Nanobody variants against an HTH cro/C1-type domain protein

The target is an HTH cro/C1-type domain-containing protein from Gammaproteobacteria, or possibly one domain of it. Its binding site spans helices and adjoining loops, with hydrophobic side chains among charged ones.

Target sequence: MLNKRFSERLNKELDNIGVPEATAERIEILSKLIKIPKFKAEALLNGITSPDEAVLKTLAQELEVNADWLIGKSDSKSGAH

Starting nanobody (VHH) sequence: QVQLVESGGGLVQAGGSLRLSCAASGFTYPIFRMAWYRQAPGKQRELVAAIFSVGPTYYADFVKGRFTISRGNAKNTVYLQMNSLSVEDTAVYYCATISRDRYGNAIQYWGQGTQVTVSS

On the target, the site includes helical residues Glu13, Asn16, Ile17, Ile29, Lys32, Leu33, Glu62 and Leu63, and loop residues Gly18, Val19, Pro20, Glu64, Lys77 and Ser78. Numbering is sequential along each chain and follows no antibody scheme. All structures and outcomes here are computed predictions, not measurements.

Every replacement is made in the nanobody, and target residues are labelled as such. Each mutant is built on, and compared with, the baseline, meaning the best design so far.

What happens when Arg33 in CDR1 changes to Leu?

Result: The mutant is predicted to bind far worse and is set aside. Arg33 lies against target Gly18 and hydrogen bonds to its backbone, which a leucine side chain cannot do. The mutant has no reliable modelled placement, so blaming that bond is an inference.

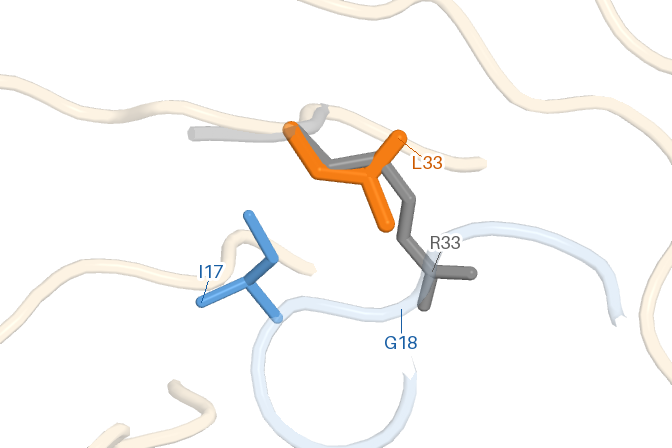
Arg33 to Leu, laid onto the baseline pose near target Ile17 and Gly18, with the old side chain gray, the new one orange and target residues blue. Here and below, any dashes link polar atoms that lie close in one sampled model; some don't hold up in repeat predictions, and the text doesn't count them.

How does Val54 to Ala in CDR2 affect binding?

Result: The modelled interaction gets stronger, and Ala54 joins the baseline. Valine touches target Lys32 and Leu33, while alanine keeps only the latter. Binder Phe52 also loses contact with target Pro20. These losses do not explain the gain, though a smaller side chain may sit more easily against the helix.

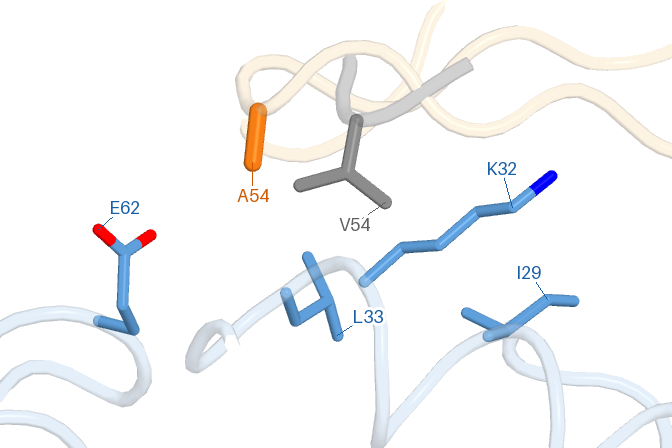
Val54 to Ala, with target Ile29, Lys32, Leu33 and Glu62.

What follows from Ile98 to Tyr in CDR3?

Result: This replacement is predicted to weaken binding greatly, so Ile98 stays. Isoleucine makes a hydrophobic contact with target Ile17, whereas the tyrosine mutant cannot be placed with confidence. The larger ring may not fit the available space.

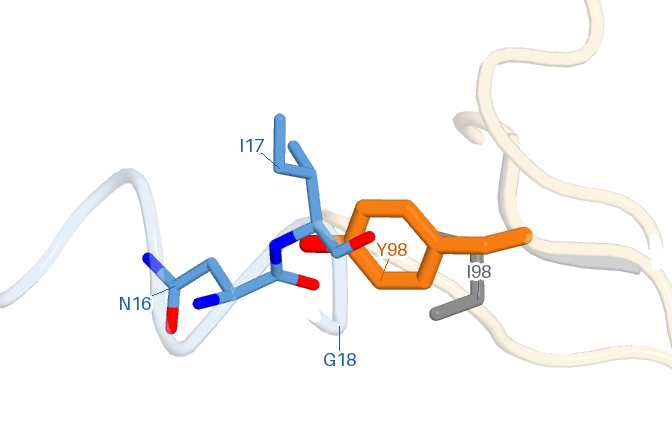
Ile98 to Tyr, laid onto the baseline pose near target Asn16, Ile17 and Gly18.

How does Arg33 to Tyr fare?

Result: It is predicted to bind far worse and is dropped. No dependable complex emerges. Tyrosine can donate a hydrogen bond, but its rigid ring may be unable to reach the backbone of target Gly18 as flexible arginine does.

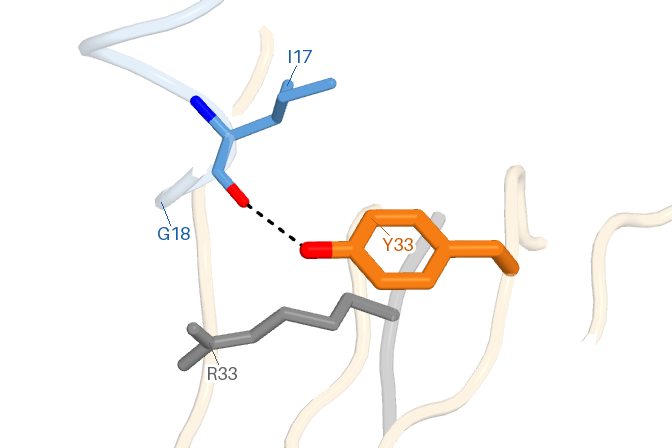
Arg33 to Tyr, beside target Ile17 and Gly18.

What does Phe52 to Met in CDR2 do?

Result: The modelled interaction gets much weaker, and Phe52 remains. Its ring rests on target Gly18, Val19 and Ile29, while methionine leaves the nanobody's position uncertain. Both residues are hydrophobic, which suggests that this patch favors a broad, flat ring over a flexible chain.

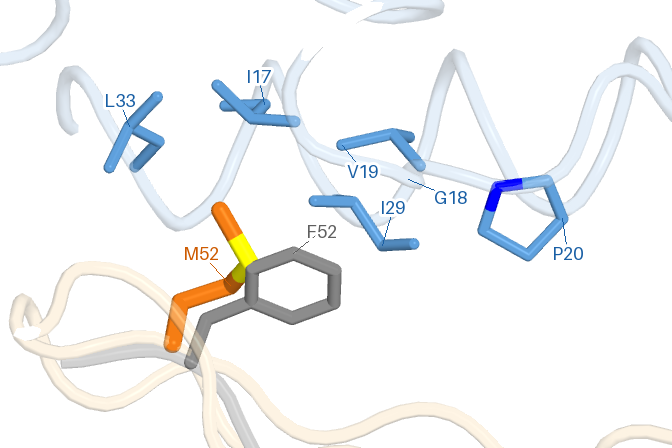
Phe52 to Met, with target Ile17, Gly18, Val19, Pro20, Ile29 and Leu33.

What is the effect of Phe32 to Gly in CDR1?

Result: Glycine is predicted to impair binding severely and is not kept. Phe32 covers target Ile17, Leu63 and Glu64, and the mutant has no trustworthy bound arrangement. Removing the side chain probably leaves a gap and may also loosen the loop.

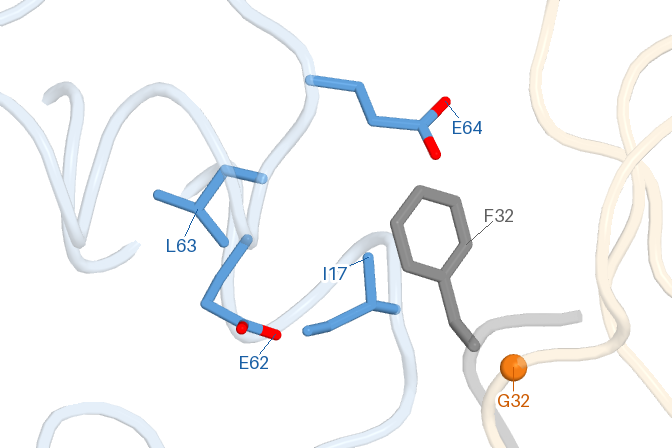
Phe32 to Gly, laid onto the baseline pose near target Ile17, Glu62, Leu63 and Glu64.

How does Arg33 to His compare with the baseline?

Result: The mutant is predicted to bind far worse, so arginine stays. Its placement is too uncertain to assign contacts. Histidine is shorter and mostly uncharged, and may be a poor substitute in the bond to the backbone of target Gly18.

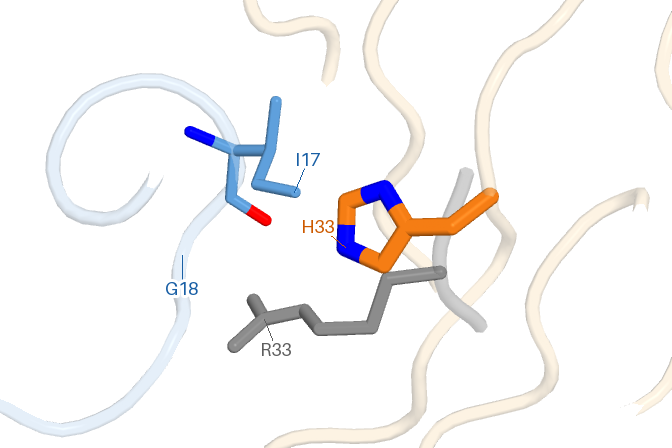
Arg33 to His, beside target Ile17 and Gly18.

What comes of Phe52 to Tyr?

Result: The replacement is predicted to weaken binding and is not adopted. Tyrosine keeps contact with target Val19 and Ile29 and hydrogen bonds to the backbone of target Gly18. Binder Tyr58 gains a bond to target Glu25, but binder Ala54 leaves target Leu33. The new bonds may not repay the lost packing and the cost of taking a hydroxyl out of water.

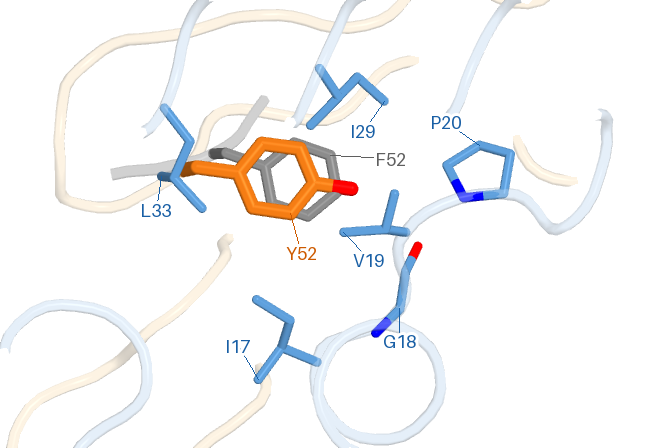
Phe52 to Tyr, with target Ile17, Gly18, Val19, Pro20, Ile29 and Leu33.

What happens with Arg33 to Val?

Result: The modelled interaction becomes far weaker, leaving the baseline unchanged. No convincing complex is found. Short, nonpolar valine offers neither arginine's reach toward target Gly18 nor its charge, and either loss could matter.

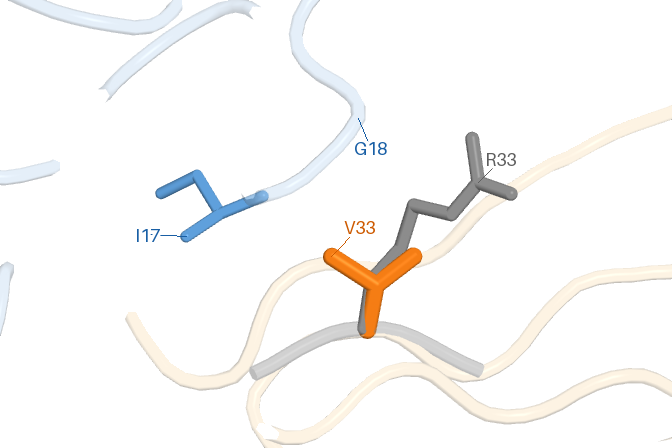
Arg33 to Val, laid onto the baseline pose near target Ile17 and Gly18.

How does Tyr29 to Arg in CDR1 affect binding?

Result: It is predicted to improve binding, and Arg29 is carried forward. Neither residue touches the target consistently in this comparison, so direct contacts do not explain the gain. Longer-range attraction to acidic residues such as target Glu64 is one possibility.

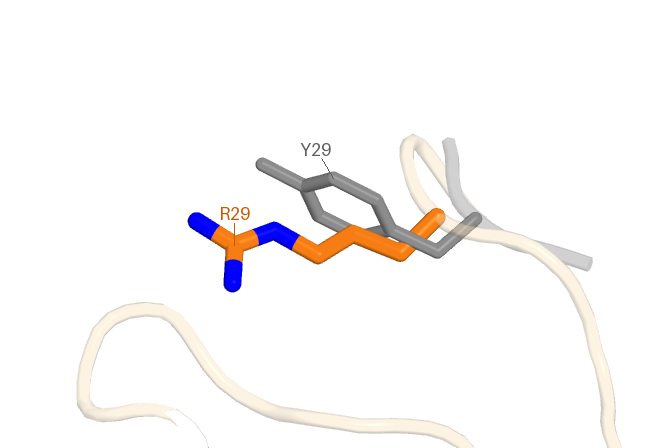
Tyr29 to Arg, with no target residue close enough to be drawn.

What do Arg33 to His, Ser53 to Asn and Pro56 to Tyr do together?

Result: The combination is predicted to bind far worse, and none of it is kept. At binder position 33, the packing and backbone bond shift from target Gly18 to Ile17. Ser53 only grazes target Glu62, whereas Asn53 hydrogen bonds to target Gln61, Glu62 and Glu64. Tyr56 adds target Leu33 to proline's contact with target Lys32, and binder Phe52 trades target Gly18 and Ile29 for Ile17 and Leu33. Added contacts evidently need not mean a better fit. His33 is a suspect, given its earlier result, but the effects are not separated here.

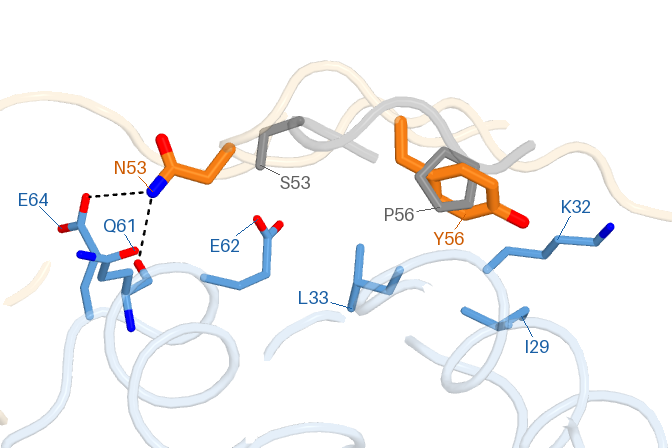
Pro56 to Tyr and Ser53 to Asn, with target Ile29, Lys32, Leu33, Gln61, Glu62 and Glu64.

How does Phe32 to Tyr fare?

Result: The added hydroxyl is predicted to weaken binding greatly, and the baseline stands. The ring still meets target Ile17 and Glu64 and gains a hydrogen bond to the latter, but loses target Leu63. A longer, polar-tipped side chain may sit awkwardly in this partly hydrophobic spot.

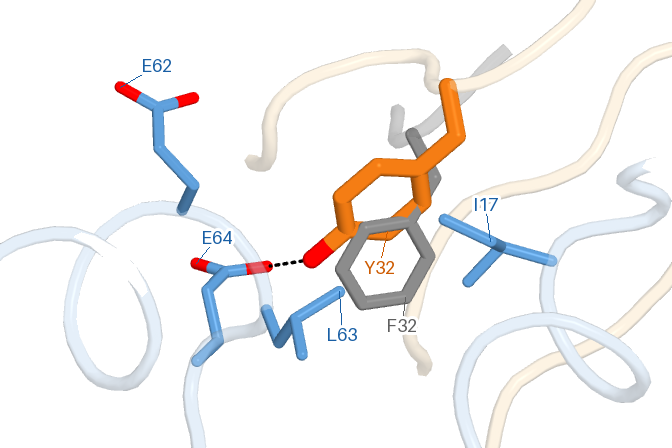
Phe32 to Tyr, with target Ile17, Glu62, Leu63 and Glu64.

What follows from Phe32 to Leu?

Result: This mutant is predicted to bind better and becomes the baseline. Leucine keeps target Ile17 while giving up target Leu63 and Glu64. Binder Phe52 now reaches target Ile17, binder Ser53 hydrogen bonds to target Glu62, and binder Arg100 bonds to the backbone of target Glu64. A smaller hydrophobic residue may let these loops settle closer. Binder Arg33 loses its bond to target Gly18, so that bond appears dispensable in this setting.

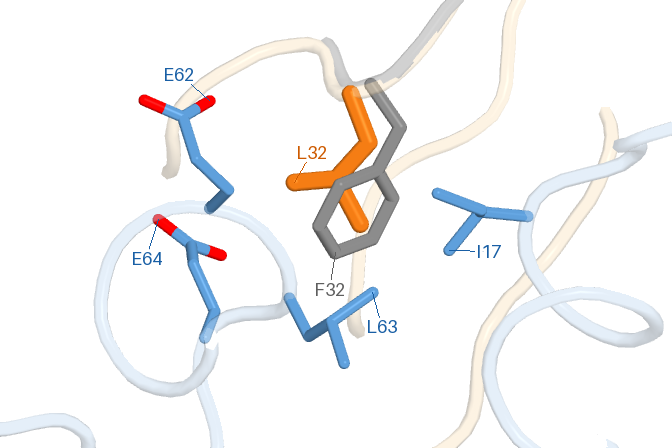
Phe32 to Leu, with target Ile17, Glu62, Leu63 and Glu64.

With Leu32 in place, what does Phe52 to Tyr do?

Result: The modelled interaction again gets weaker, so Phe52 stays. Tyrosine preserves the packing against target Ile17, Gly18, Val19 and Ile29 and adds a bond to the backbone of target Gly18. Binder Arg29 also gains a salt bridge with target Glu64. The contacts alone do not explain the decline.

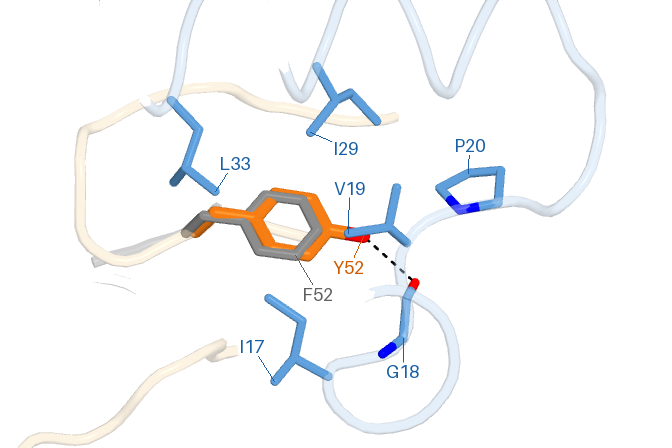
Phe52 to Tyr, among target Ile17, Gly18, Val19, Pro20, Ile29 and Leu33.

What happens when Phe52 to Tyr, Tyr58 to Val and Gly104 to Thr are combined?

Result: Together they are predicted to strengthen binding, and all three enter the baseline. Tyr52 hydrogen bonds to the backbone of target Ile17, Gly18 and Val19, and its packing shifts from target Gly18 and Ile29 to Leu33. Val58 in CDR2 keeps target Pro20 and Ile29 but loses target Glu25. Thr104 in CDR3 rests against target Lys77 and Ser78, where glycine hardly makes contact. Binder Leu32 leaves target Ile17, and binder Arg100 loses its bond to target Glu64.

Since Tyr52 alone is unfavorable on the same baseline, the gain depends on one or both of its companions. Perhaps the smaller Val58 gives it room to align with the target backbone.

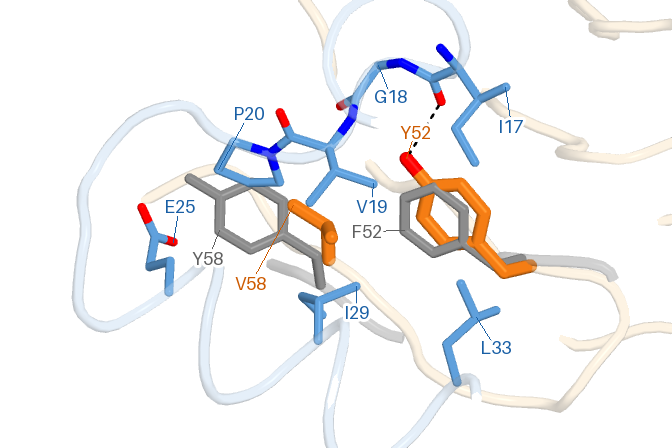
Phe52 to Tyr and Tyr58 to Val, with target Ile17, Gly18, Val19, Pro20, Glu25, Ile29 and Leu33.

What is the effect of Val58 to Asn?

Result: Predicted binding is about the same, and Val58 is retained. Asparagine touches target Ile29 but not Pro20. Binder Tyr52 loses its bonds to target Ile17 and Val19, and its packing moves from target Ile17 to Ile29. Binder Leu32 and Arg33 regain target Ile17 and Gly18, respectively, so gains and losses may cancel.

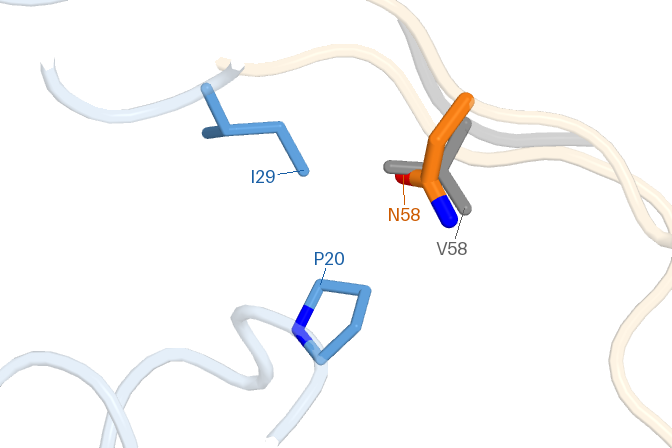
Val58 to Asn, beside target Pro20 and Ile29.

How does Ile98 to Trp compare with the baseline?

Result: Tryptophan is predicted to impair binding severely, so Ile98 remains. Both residues touch target Ile17, but binder Tyr52 loses its bonds to target Ile17 and Val19, and binder Val58 leaves target Pro20. Binder Arg33 regains its bond to target Gly18, and Tyr52 reaches target Ile29. As with tyrosine at position 98, bulk is a plausible cause, here perhaps by displacing neighboring contacts.

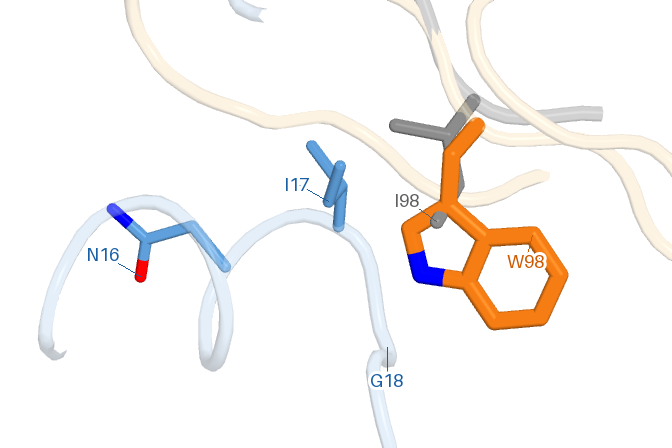
Ile98 to Trp, with target Asn16, Ile17 and Gly18.

What comes of combining Tyr52 to Leu, Arg102 to Ala and Thr104 to Gly?

Result: The modelled interaction gets far weaker, and the mutant is set aside. Leu52 touches only target Ile17 and makes none of tyrosine's backbone bonds. Gly104 merely brushes target Lys77 and Ser78, while CDR3 position 102 has no lasting contact either way. Binder Ser53 loses its bond to target Glu62 and binder Ala54 leaves target Leu33, although binder Leu32 and Arg100 recover earlier contacts. Losing the ring may matter, but no single replacement can be blamed.

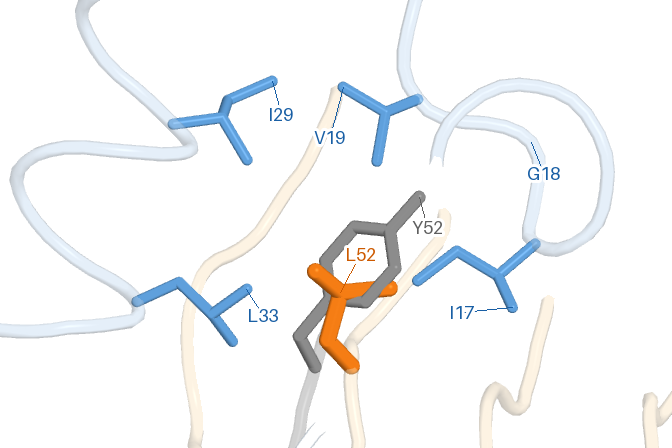
Tyr52 to Leu, with target Ile17, Gly18, Val19, Ile29 and Leu33.

How do Arg29 to Pro, Tyr52 to Pro and Arg100 to Tyr fare together?

Result: The mutant is predicted to bind far worse and is not kept. It cannot be positioned reliably on the target. In the baseline, Arg29 forms a salt bridge with target Glu64, while Arg100 in CDR3 pairs with target Glu13 and bonds to the backbone of target Leu63. Both charges disappear along with the Tyr52 ring, and the prolines may distort their loops, so the cause could be shared.

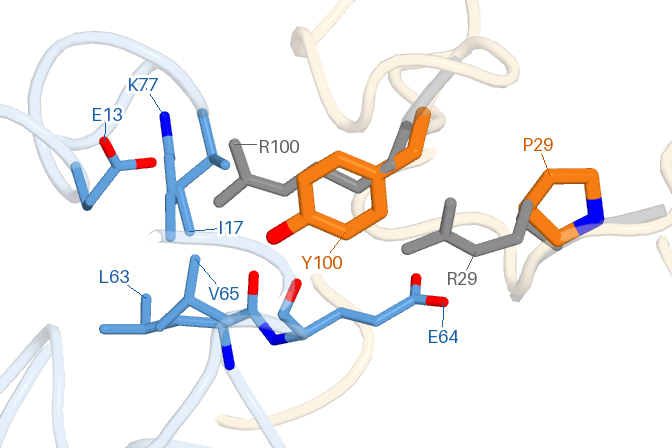
Arg100 to Tyr and Arg29 to Pro, laid onto the baseline pose near target Glu13, Ile17, Leu63, Glu64, Val65 and Lys77.

The highest-ranked design carries Tyr29 to Arg, Phe32 to Leu, Phe52 to Tyr, Val54 to Ala, Tyr58 to Val and Gly104 to Thr. It is predicted to bind far better than the start, and its interface is modelled with confidence.

Final sequence: QVQLVESGGGLVQAGGSLRLSCAASGFTRPILRMAWYRQAPGKQRELVAAIYSAGPTVYADFVKGRFTISRGNAKNTVYLQMNSLSVEDTAVYYCATISRDRYTNAIQYWGQGTQVTVSS

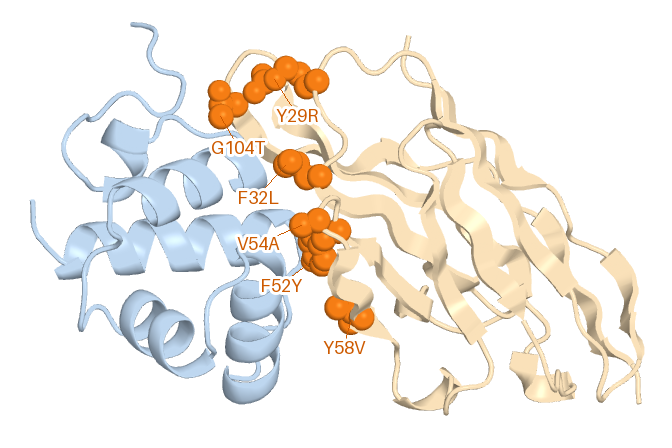
The whole final complex, with the target pale blue, the binder pale orange and side chains that differ from the start as orange spheres.

Against this target, the predictions favor an aromatic ring at binder position 52, facing target Ile17 through Val19. Tyrosine is favored when introduced with Val58 and Thr104, while phenylalanine ranks higher when that position alone varies. Around it they favor modest hydrophobic side chains: Leu32 by target Glu64, Ala54 on target Leu33 and Ile98 on target Ile17. Binder position 58 accepts valine or asparagine.

The favored design meets the target's acidic residues with positive or polar partners: Arg29 for target Glu64, Ser53 for target Glu62 and Arg100 for target Glu13. Binder Pro30, Pro56, Thr104 and Ala106 add packing, though their individual contributions are untested. Binder Arg33 is best retained, since every alternative tried on earlier baselines ranks far lower, even though it is not among the final contacts.

The predictions disfavor large aromatics at binder position 98, glycine or tyrosine at 32, and loss of the ring at 52. They appear to reward the way neighboring side chains fit together more than any extra hydrogen bond.